The target was a regulatory protein from Streptomyces.

Target sequence: MILARFLEGLADHWESLESTPTERLGSAVVDLSVAFLMSLAEAHGLLSPHPRRSELLEEIKAFIIRNLGEPHLSPQQIAAEHHISVRYLHLLFNHDKRTVRGFLQEQRLEHCRADLTDPFHPGRTVGVIRARWGFRDDAVFGRAFKKAYGISPGEYRKRHFQVL

Starting binder sequence: MSEEEERELVKKILRETLRKLERQVEEIVRLLEEKEEITEEEFFEAMDKFEELADDLLELIREFRRRR

A model of the two together, with the target as the first chain:
Amino acid sequence: MILARFLEGLADHWESLESTPTERLGSAVVDLSVAFLMSLAEAHGLLSPHPRRSELLEEIKAFIIRNLGEPHLSPQQIAAEHHISVRYLHLLFNHDKRTVRGFLQEQRLEHCRADLTDPFHPGRTVGVIRARWGFRDDAVFGRAFKKAYGISPGEYRKRHFQVL
Amino acid sequence: MSEEEERELVKKILRETLRKLERQVEEIVRLLEEKEEITEEEFFEAMDKFEELADDLLELIREFRRRR
Repeated sequence: MILARFLEGLADHWESLESTPTERLGSAVVDLSVAFLMSLAEAHGLLSPHPRRSELLEEIKAFIIRNLGEPHLSPQQIAAEHHISVRYLHLLFNHDKRTVRGFLQEQRLEHCRADLTDPFHPGRTVGVIRARWGFRDDAVFGRAFKKAYGISPGEYRKRHFQVL
Repeated sequence: MSEEEERELVKKILRETLRKLERQVEEIVRLLEEKEEITEEEFFEAMDKFEELADDLLELIREFRRRR
């Protein structure tokens, strides 16, 4: 089974990876693992969609968006706030074709992107903007931003303000 | 305990946590593919254990980075 072999390989070679951005790798592994296991359960007929799931999912998404600035926002905290298990939270996001952590990062990046070009607050630094939306580490933010939008946050802002 | 000894301890615990995650994934897959009638409760109990291990892993990664 591919996922188990991947996790085994990480455990065997983790020490050779210690100089890379391991937090992002760890988060991605967790998110992919949850998405895979929930999809496999769904394929075995264990989990089925319900109309009430859509309403709860939208409430959870709204909560996440309101709390993007909390750097320690976690699936456990989100689940506790809504009086559901962490596993049910992951089920809800599996229907949305993404993970909880993936949604959180996507929203944080989009809000940072919007702030970088906000004409009403041109004096905000990249560091202030990323911290505002919950990124604690400059390097992690820079790489995630570049992966999502193709260029660095500083370059993105520069190109946008050159038009003005 | 020296910073090098603390860092090596975190690395050891991190590797052990990855091994626990691997075993938990294998257990969940086994339940889904080999057991004729897994209940939602059994699946969610196994997933809950996976999520606890996953949170431990991510916290250990943050700890390891702070000690660099």

Every structure and every effect described here came from comparing computed models, and none was measured.

Variant 1 combined the binder edits p.Leu32Glu, p.Ile38Arg and p.Phe50Tyr, and was predicted to be strongly deleterious. In the starting design, Leu32 at the end of helix 1 lay against target Leu40 and Ala41, Ile38 in the loop met target Leu46, and Phe50 in helix 2 covered target Ser33 and Val34. The variant could not be placed reliably on the target. Adding charged or polar groups to these largely nonpolar contacts probably disfavored their burial.

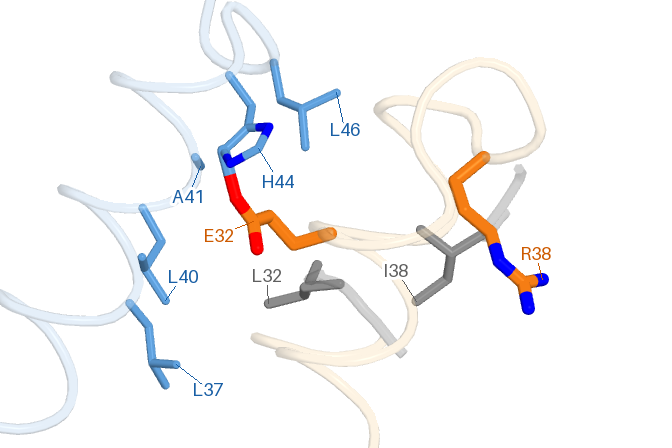
The edits p.Leu32Glu and p.Ile38Arg near target Leu40, Ala41, His44 and Leu46, with old side chains in gray, new ones in orange and target residues in blue. Each close-up shows one of several predicted models, with close polar atoms joined by dashes; some don't hold up in repeat predictions, and the text doesn't count them.

Variant 2, with p.Arg15Trp and p.Leu58Ile, was predicted to be neutral. In helix 1, Trp15 traded the arginine's hydrogen bond to the backbone of target Ala11 for contact with target Trp14 and Glu15. In helix 2, Ile58 kept target Gly26 and Ser27 but no longer reached Val30. Gains and losses may have cancelled, and the starting design remained the running best.

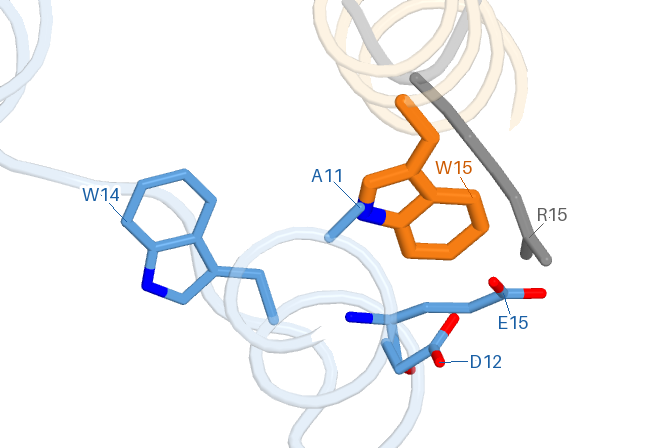
The edit p.Arg15Trp beside target Ala11, Asp12, Trp14 and Glu15.

Variant 3 introduced p.Leu21Trp, p.Leu32Phe and p.Glu33Tyr, and ranked far lower. Leu21 and Glu33 had only grazed target Leu7 and His44, respectively, whereas Leu32 had fitted against target Leu40 and Ala41. No dependable binding arrangement emerged. The aromatic rings may have been too bulky for helix 1 to seat properly.

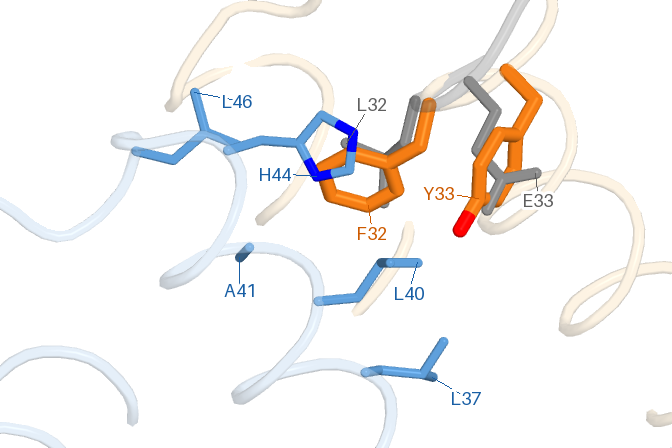
The edits p.Leu32Phe and p.Glu33Tyr near target Leu40, Ala41 and His44.

In variant 4, p.Phe44Leu, p.Ala54Ser and p.Asp55Pro were predicted to diminish binding. All lay in helix 2, where Phe44 had touched target Leu47, Ala54 had touched target Val30, and Asp55 had no lasting partner. The modelled placement became uncertain. Proline lacks the backbone hydrogen that a helix needs, making it a plausible cause, although the smaller Leu44 and more polar Ser54 could also have contributed.

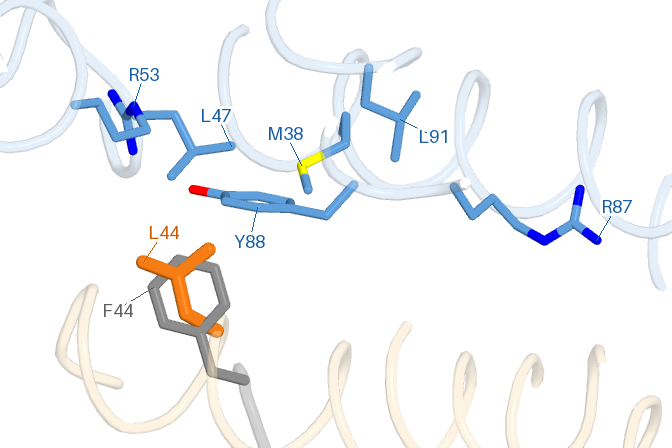
The edit p.Phe44Leu among target Met38, Leu47, Arg87, Tyr88 and Leu91.

Variant 5 carried p.Leu21Ile, p.Glu26Pro and p.Phe50Leu, a set predicted to be highly deleterious. Leu21 had been marginal to the interface, but Glu26 had rested against target Ala4 and Phe50 against target Ser33 and Val34. With the complex unresolved, likely explanations included a proline-induced distortion of helix 1 and the loss of the broad ring at position 50.

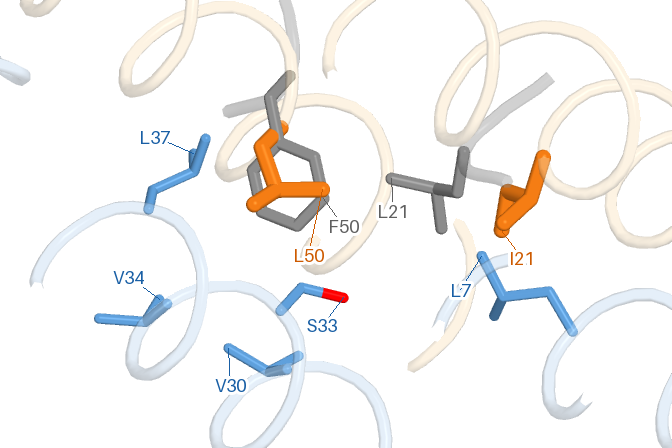
The edits p.Phe50Leu and p.Leu21Ile with target Leu7, Val30, Ser33, Val34 and Leu37.

The pair p.Leu32Asn and p.Glu33Arg sent variant 6 far down the ranking. It too lacked a trustworthy position on the target. Asparagine is close to leucine in size, but its polar amide is a poor match for target Leu40 and Ala41. Glutamate, phenylalanine and asparagine at binder position 32 had now all accompanied large losses, suggesting that both shape and hydrophobicity mattered, although none was tested alone.

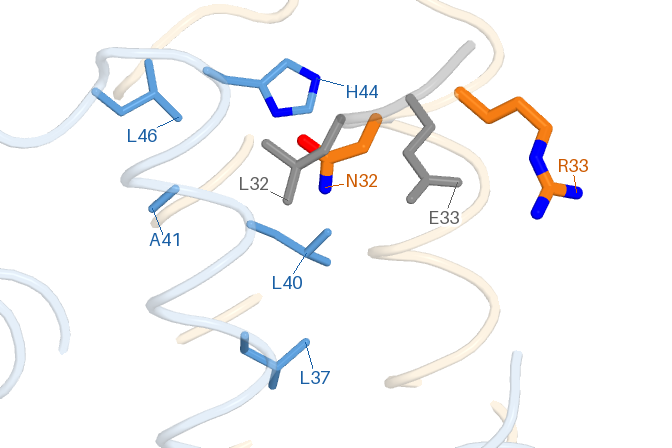
The edits p.Leu32Asn and p.Glu33Arg beside target Leu40, Ala41 and His44.

Variant 7, bearing p.Lys11Thr, p.Leu21Phe and p.Ile28Thr, was predicted to diminish binding severely. Lys11 had formed a salt bridge with target Glu18, and Ile28 had leaned on target Leu37. The variant gave no reliable model of the complex. Threonine at position 28 may have weakened a nonpolar contact, while a ring at position 21 may have crowded the space near target Leu7.

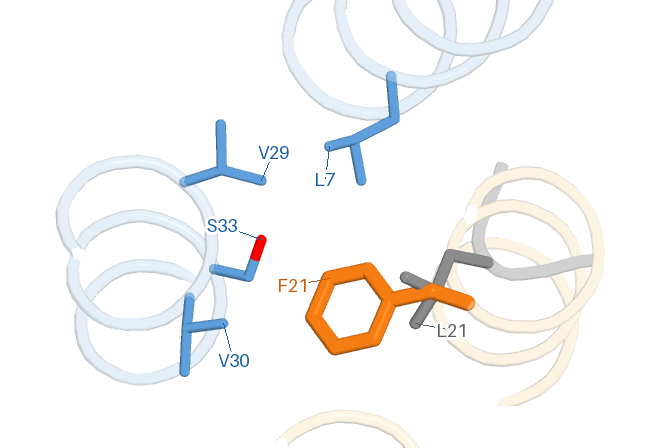
The edit p.Leu21Phe near target Leu7, Val29, Val30 and Ser33.

Variant 8 brought together p.Glu22Ala, p.Glu51Lys and p.Leu57Phe, and was predicted to be beneficial. Glu22 had placed its negative charge close to target Glu8. Ala22 removed that likely repulsion, kept contact with target Leu7 and Glu8, and added Ala4. In helix 2, Leu57 had merely brushed target Val30, whereas Phe57 spanned target Trp14, Gly26 and Val30, apparently filling the room left by a glycine's missing side chain. Lys51 lost the glutamate's contact with target Val86. Elsewhere, binder Glu40 gained a salt bridge to target Arg53. The credit could not be divided, and all three edits entered the new running best.

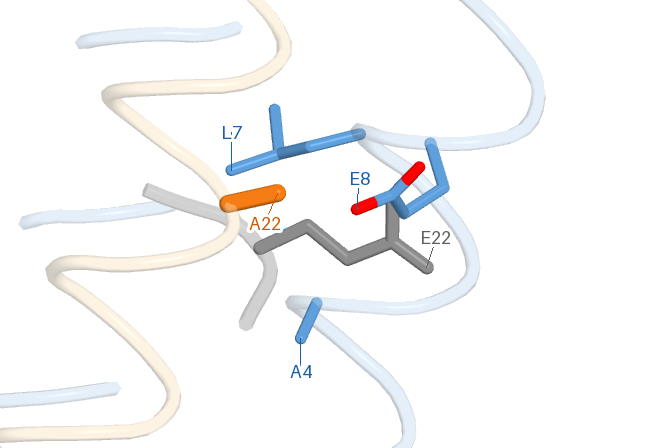
The edit p.Glu22Ala against target Ala4, Leu7 and Glu8.

Adding p.Ala22Pro and p.Glu33Asp made variant 9 rank lower than that design. Pro22 touched the same target residues as alanine, and Asp33 even gained a hydrogen bond to target His44, although binder Val29 lost target Leu40. The contacts explained little of the decline, and strain from a proline within helix 1 was a reasonable inference.

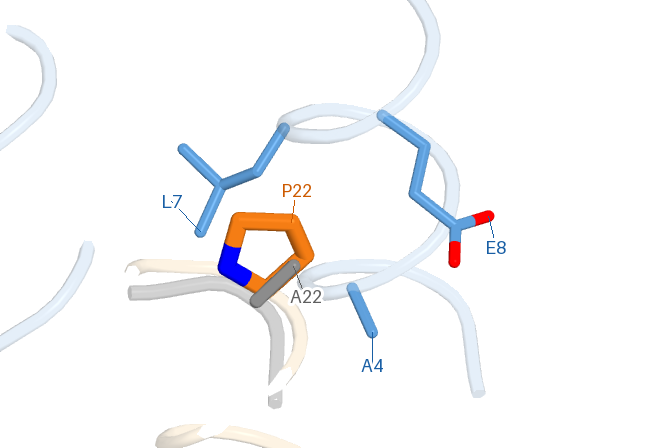
The edit p.Ala22Pro beside target Ala4, Leu7 and Glu8.

Variant 10, with p.Glu40Tyr and p.Phe57Thr, was predicted to be markedly deleterious. Near the start of helix 2, Tyr40 still touched target Leu46, Leu47 and Arg53 and made backbone hydrogen bonds, but it lost the salt bridge to Arg53 and the hydrogen bond to target Tyr88. Thr57 made no persistent contact, presumably being too short to replace the ring over target Trp14, Gly26 and Val30.

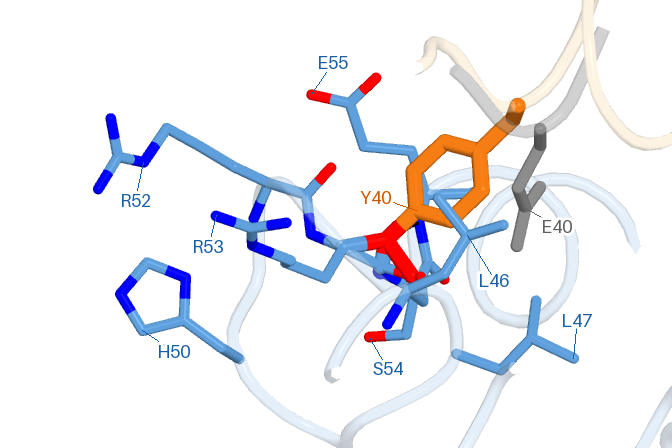
The edit p.Glu40Tyr near target Leu46, Leu47 and Arg53, with the old binder superimposed on the new pose.

Variant 11 combined p.Arg19Tyr, p.Glu40His and p.Phe50Val, and ranked much lower. Tyr19 reached target Glu8 but exchanged the salt bridge to target Asp12 for a hydrogen bond. Of the glutamate's partners, His40 retained only target Leu46. Val50 touched target Leu37 instead of Ser33 and Val34. Reduced coverage and lost charge pairing probably added up.

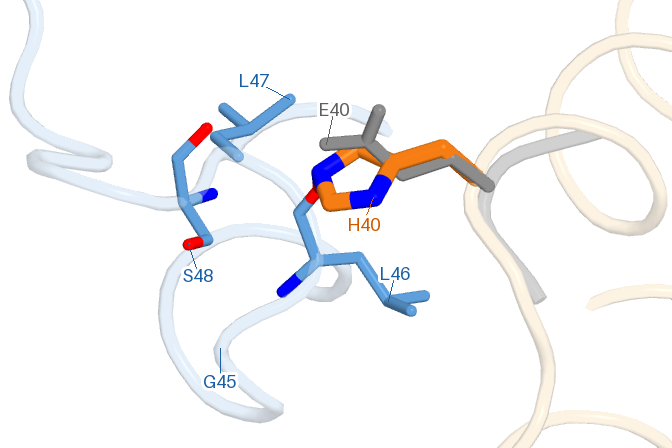
The edit p.Glu40His beside target Gly45, Leu46, Leu47 and Ser48, with the old binder overlaid on the new pose.

In variant 12, p.Lys11Arg, p.Glu41Ala and p.Phe57Asn were predicted to diminish binding sharply. Arg11 preserved the salt bridge to target Glu18 and added contact with Trp14. Ala41 stayed against target Ile84 and Tyr88 but lost a hydrogen bond to the backbone of target Ser85. Asn57, like threonine before it, found no stable partner, which strengthened the inference that this site favored a large nonpolar side chain.

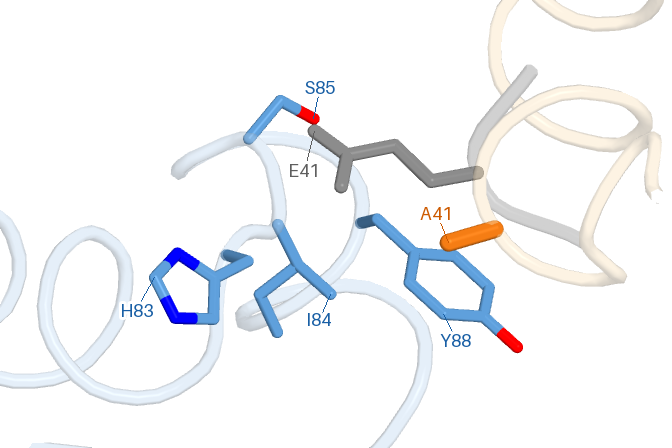
The edit p.Glu41Ala near target His83, Ile84, Ser85 and Tyr88.

Variant 13 made two conservative edits in helix 1, p.Leu14Ile and p.Arg15Lys, and was predicted to boost binding. Ile14 met target Trp14 as leucine had. Lys15 kept the contacts that arginine made in the running best, touching target Ala11 and Trp14 and pairing with Glu15. Farther away, binder Phe50 gained target Leu37, and binder Glu45 replaced Asp48 in a salt bridge to target Arg87. The local contacts did not account for the gain. Both edits were carried forward into the running best.

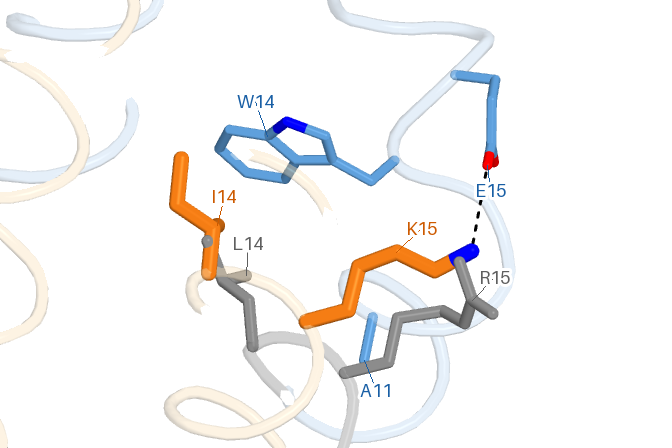
The edits p.Arg15Lys and p.Leu14Ile beside target Ala11, Trp14 and Glu15.

Variant 14, carrying p.Arg19Lys, p.Glu40Gln and p.Glu45Asp, was predicted to be deleterious. Lys19 maintained the salt bridge to target Asp12. Gln40, however, held only target Leu46, giving up Leu47, Arg53 and Tyr88, and the shorter Asp45 no longer reached target Arg87. Binder Lys15 also lost its pairing with target Glu15. These uncompensated losses offered a likely explanation.

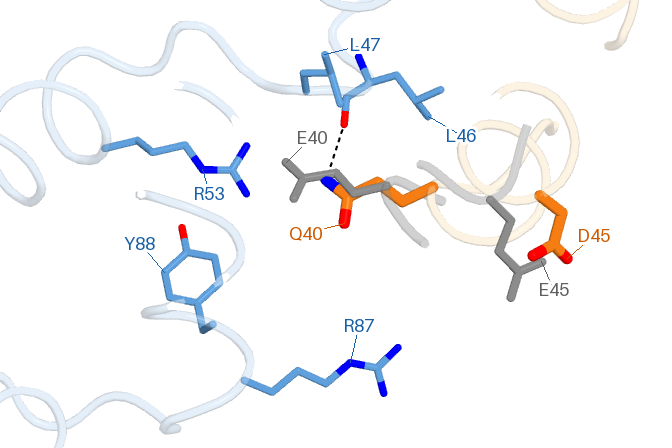
The edits p.Glu40Gln and p.Glu45Asp with target Leu46, Leu47, Arg53, Arg87 and Tyr88.

With p.Lys11Val, p.Ile38Ala and p.Glu40Val, variant 15 ranked higher. Val11 stayed against target Trp14 without the salt bridge to Glu18, and Ala38 largely withdrew from target Leu46. Val40 gave up the glutamate's polar bonds but lay against target Leu46 and Tyr88, where a compact nonpolar group may have been easier to bury. Binder Glu41 gained contact with target Ser85, and Asp48 took back the pairing with target Arg87. The lost salt bridges were evidently dispensable in this combination, although no single edit could be credited. All three joined the running best.

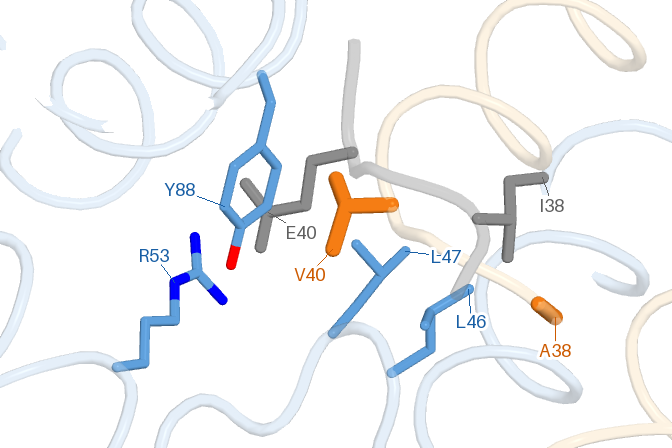
The edits p.Glu40Val and p.Ile38Ala near target Leu46, Leu47, Arg53 and Tyr88.

Variant 16 added p.Leu21Met, p.Glu33Ser and p.Lys35Asp, which left predicted binding essentially unchanged. Met21 and Ser33 only skimmed target Leu7 and His44, like their predecessors, and position 35 still had no regular partner. Flexible methionine may have fitted where the rings and branched isoleucine tried earlier could not, though those had come with other edits. The running best was retained.

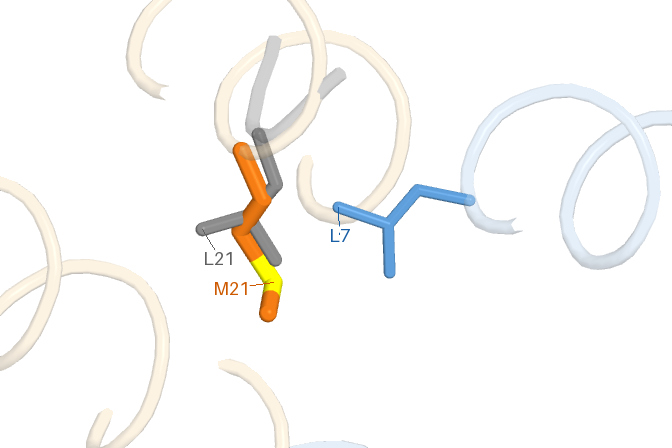
The edit p.Leu21Met beside target Leu7.

Variant 17 combined p.Lys35Tyr, p.Val40Asp and p.Leu58Phe, and was predicted to be strongly deleterious. Tyr35 remained away from the target. Asp40 kept target Leu46 and Tyr88 and restored a salt bridge to Arg53, while Phe58 held target Val30 but shifted from Gly26 to Ser27. Binder Phe44 lost target Met38, and Phe50 lost target Leu37. The added charge or the larger ring may have unseated helix 2, at a cost that the salt bridge did not repay.

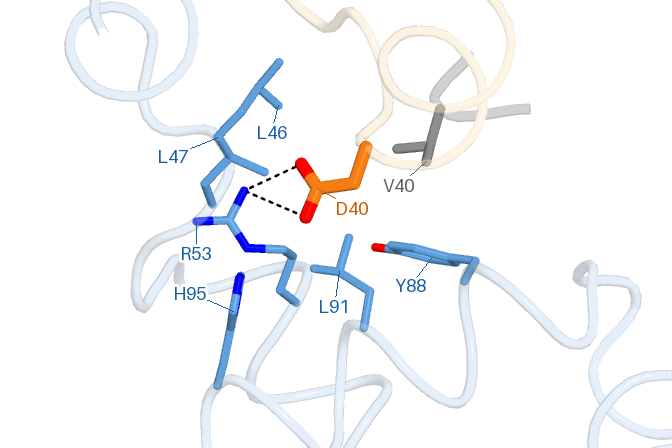
The edit p.Val40Asp among target Leu46, Leu47, Arg53 and Tyr88.

The best design overall was variant 15, which ranked far higher than the start and had a confidently predicted interface. It carried p.Lys11Val, p.Leu14Ile, p.Arg15Lys, p.Glu22Ala, p.Ile38Ala, p.Glu40Val, p.Glu51Lys and p.Leu57Phe.

Final binder sequence: MSEEEERELVVKIIKETLRKLARQVEEIVRLLEEKEEATVEEFFEAMDKFKELADDFLELIREFRRRR

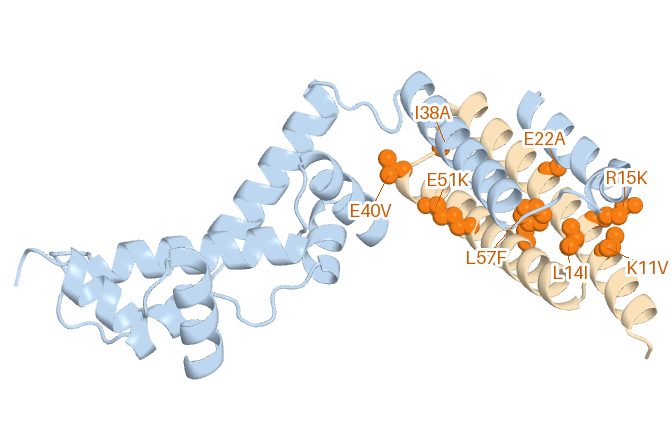
The whole final complex, with the target in pale blue, the binder in pale orange and the side chains that differ from the start as orange spheres.

For this target, the predictions favored two unbroken helices presenting a continuous nonpolar face. In binder helix 1, Val11, Ile14 and Leu18 gathered around target Trp14, a small uncharged residue at 22 sat beside target Glu8, Val25 and Ile28 met target Leu37, and Leu32 fitted target Leu40 and Ala41. In helix 2, compact Val40 met target Leu46 and Tyr88, Phe43 and Phe44 covered target Met38 and Leu47, and Met47 and Phe50 covered target Val34 and Leu37. Phe57 spanned target Trp14, Gly26 and Val30, supported by Ala54, Leu58 and Ile61. Around this face, the favored design paired binder Lys15, Arg19 and Asp48 with target Glu15, Asp12 and Arg87, respectively, and binder Arg62 and Arg65 with target Glu23.

The predictions disfavored prolines within the helices, replacement of Leu32 or Phe50, small polar residues at 57, and aromatic rings at 21 or 40. Glutamine and aspartate at 40 also accompanied losses. Because edits always came in groups, these preferences remained inferences, but they pointed toward preserving nonpolar fit ahead of adding salt bridges or hydrogen bonds.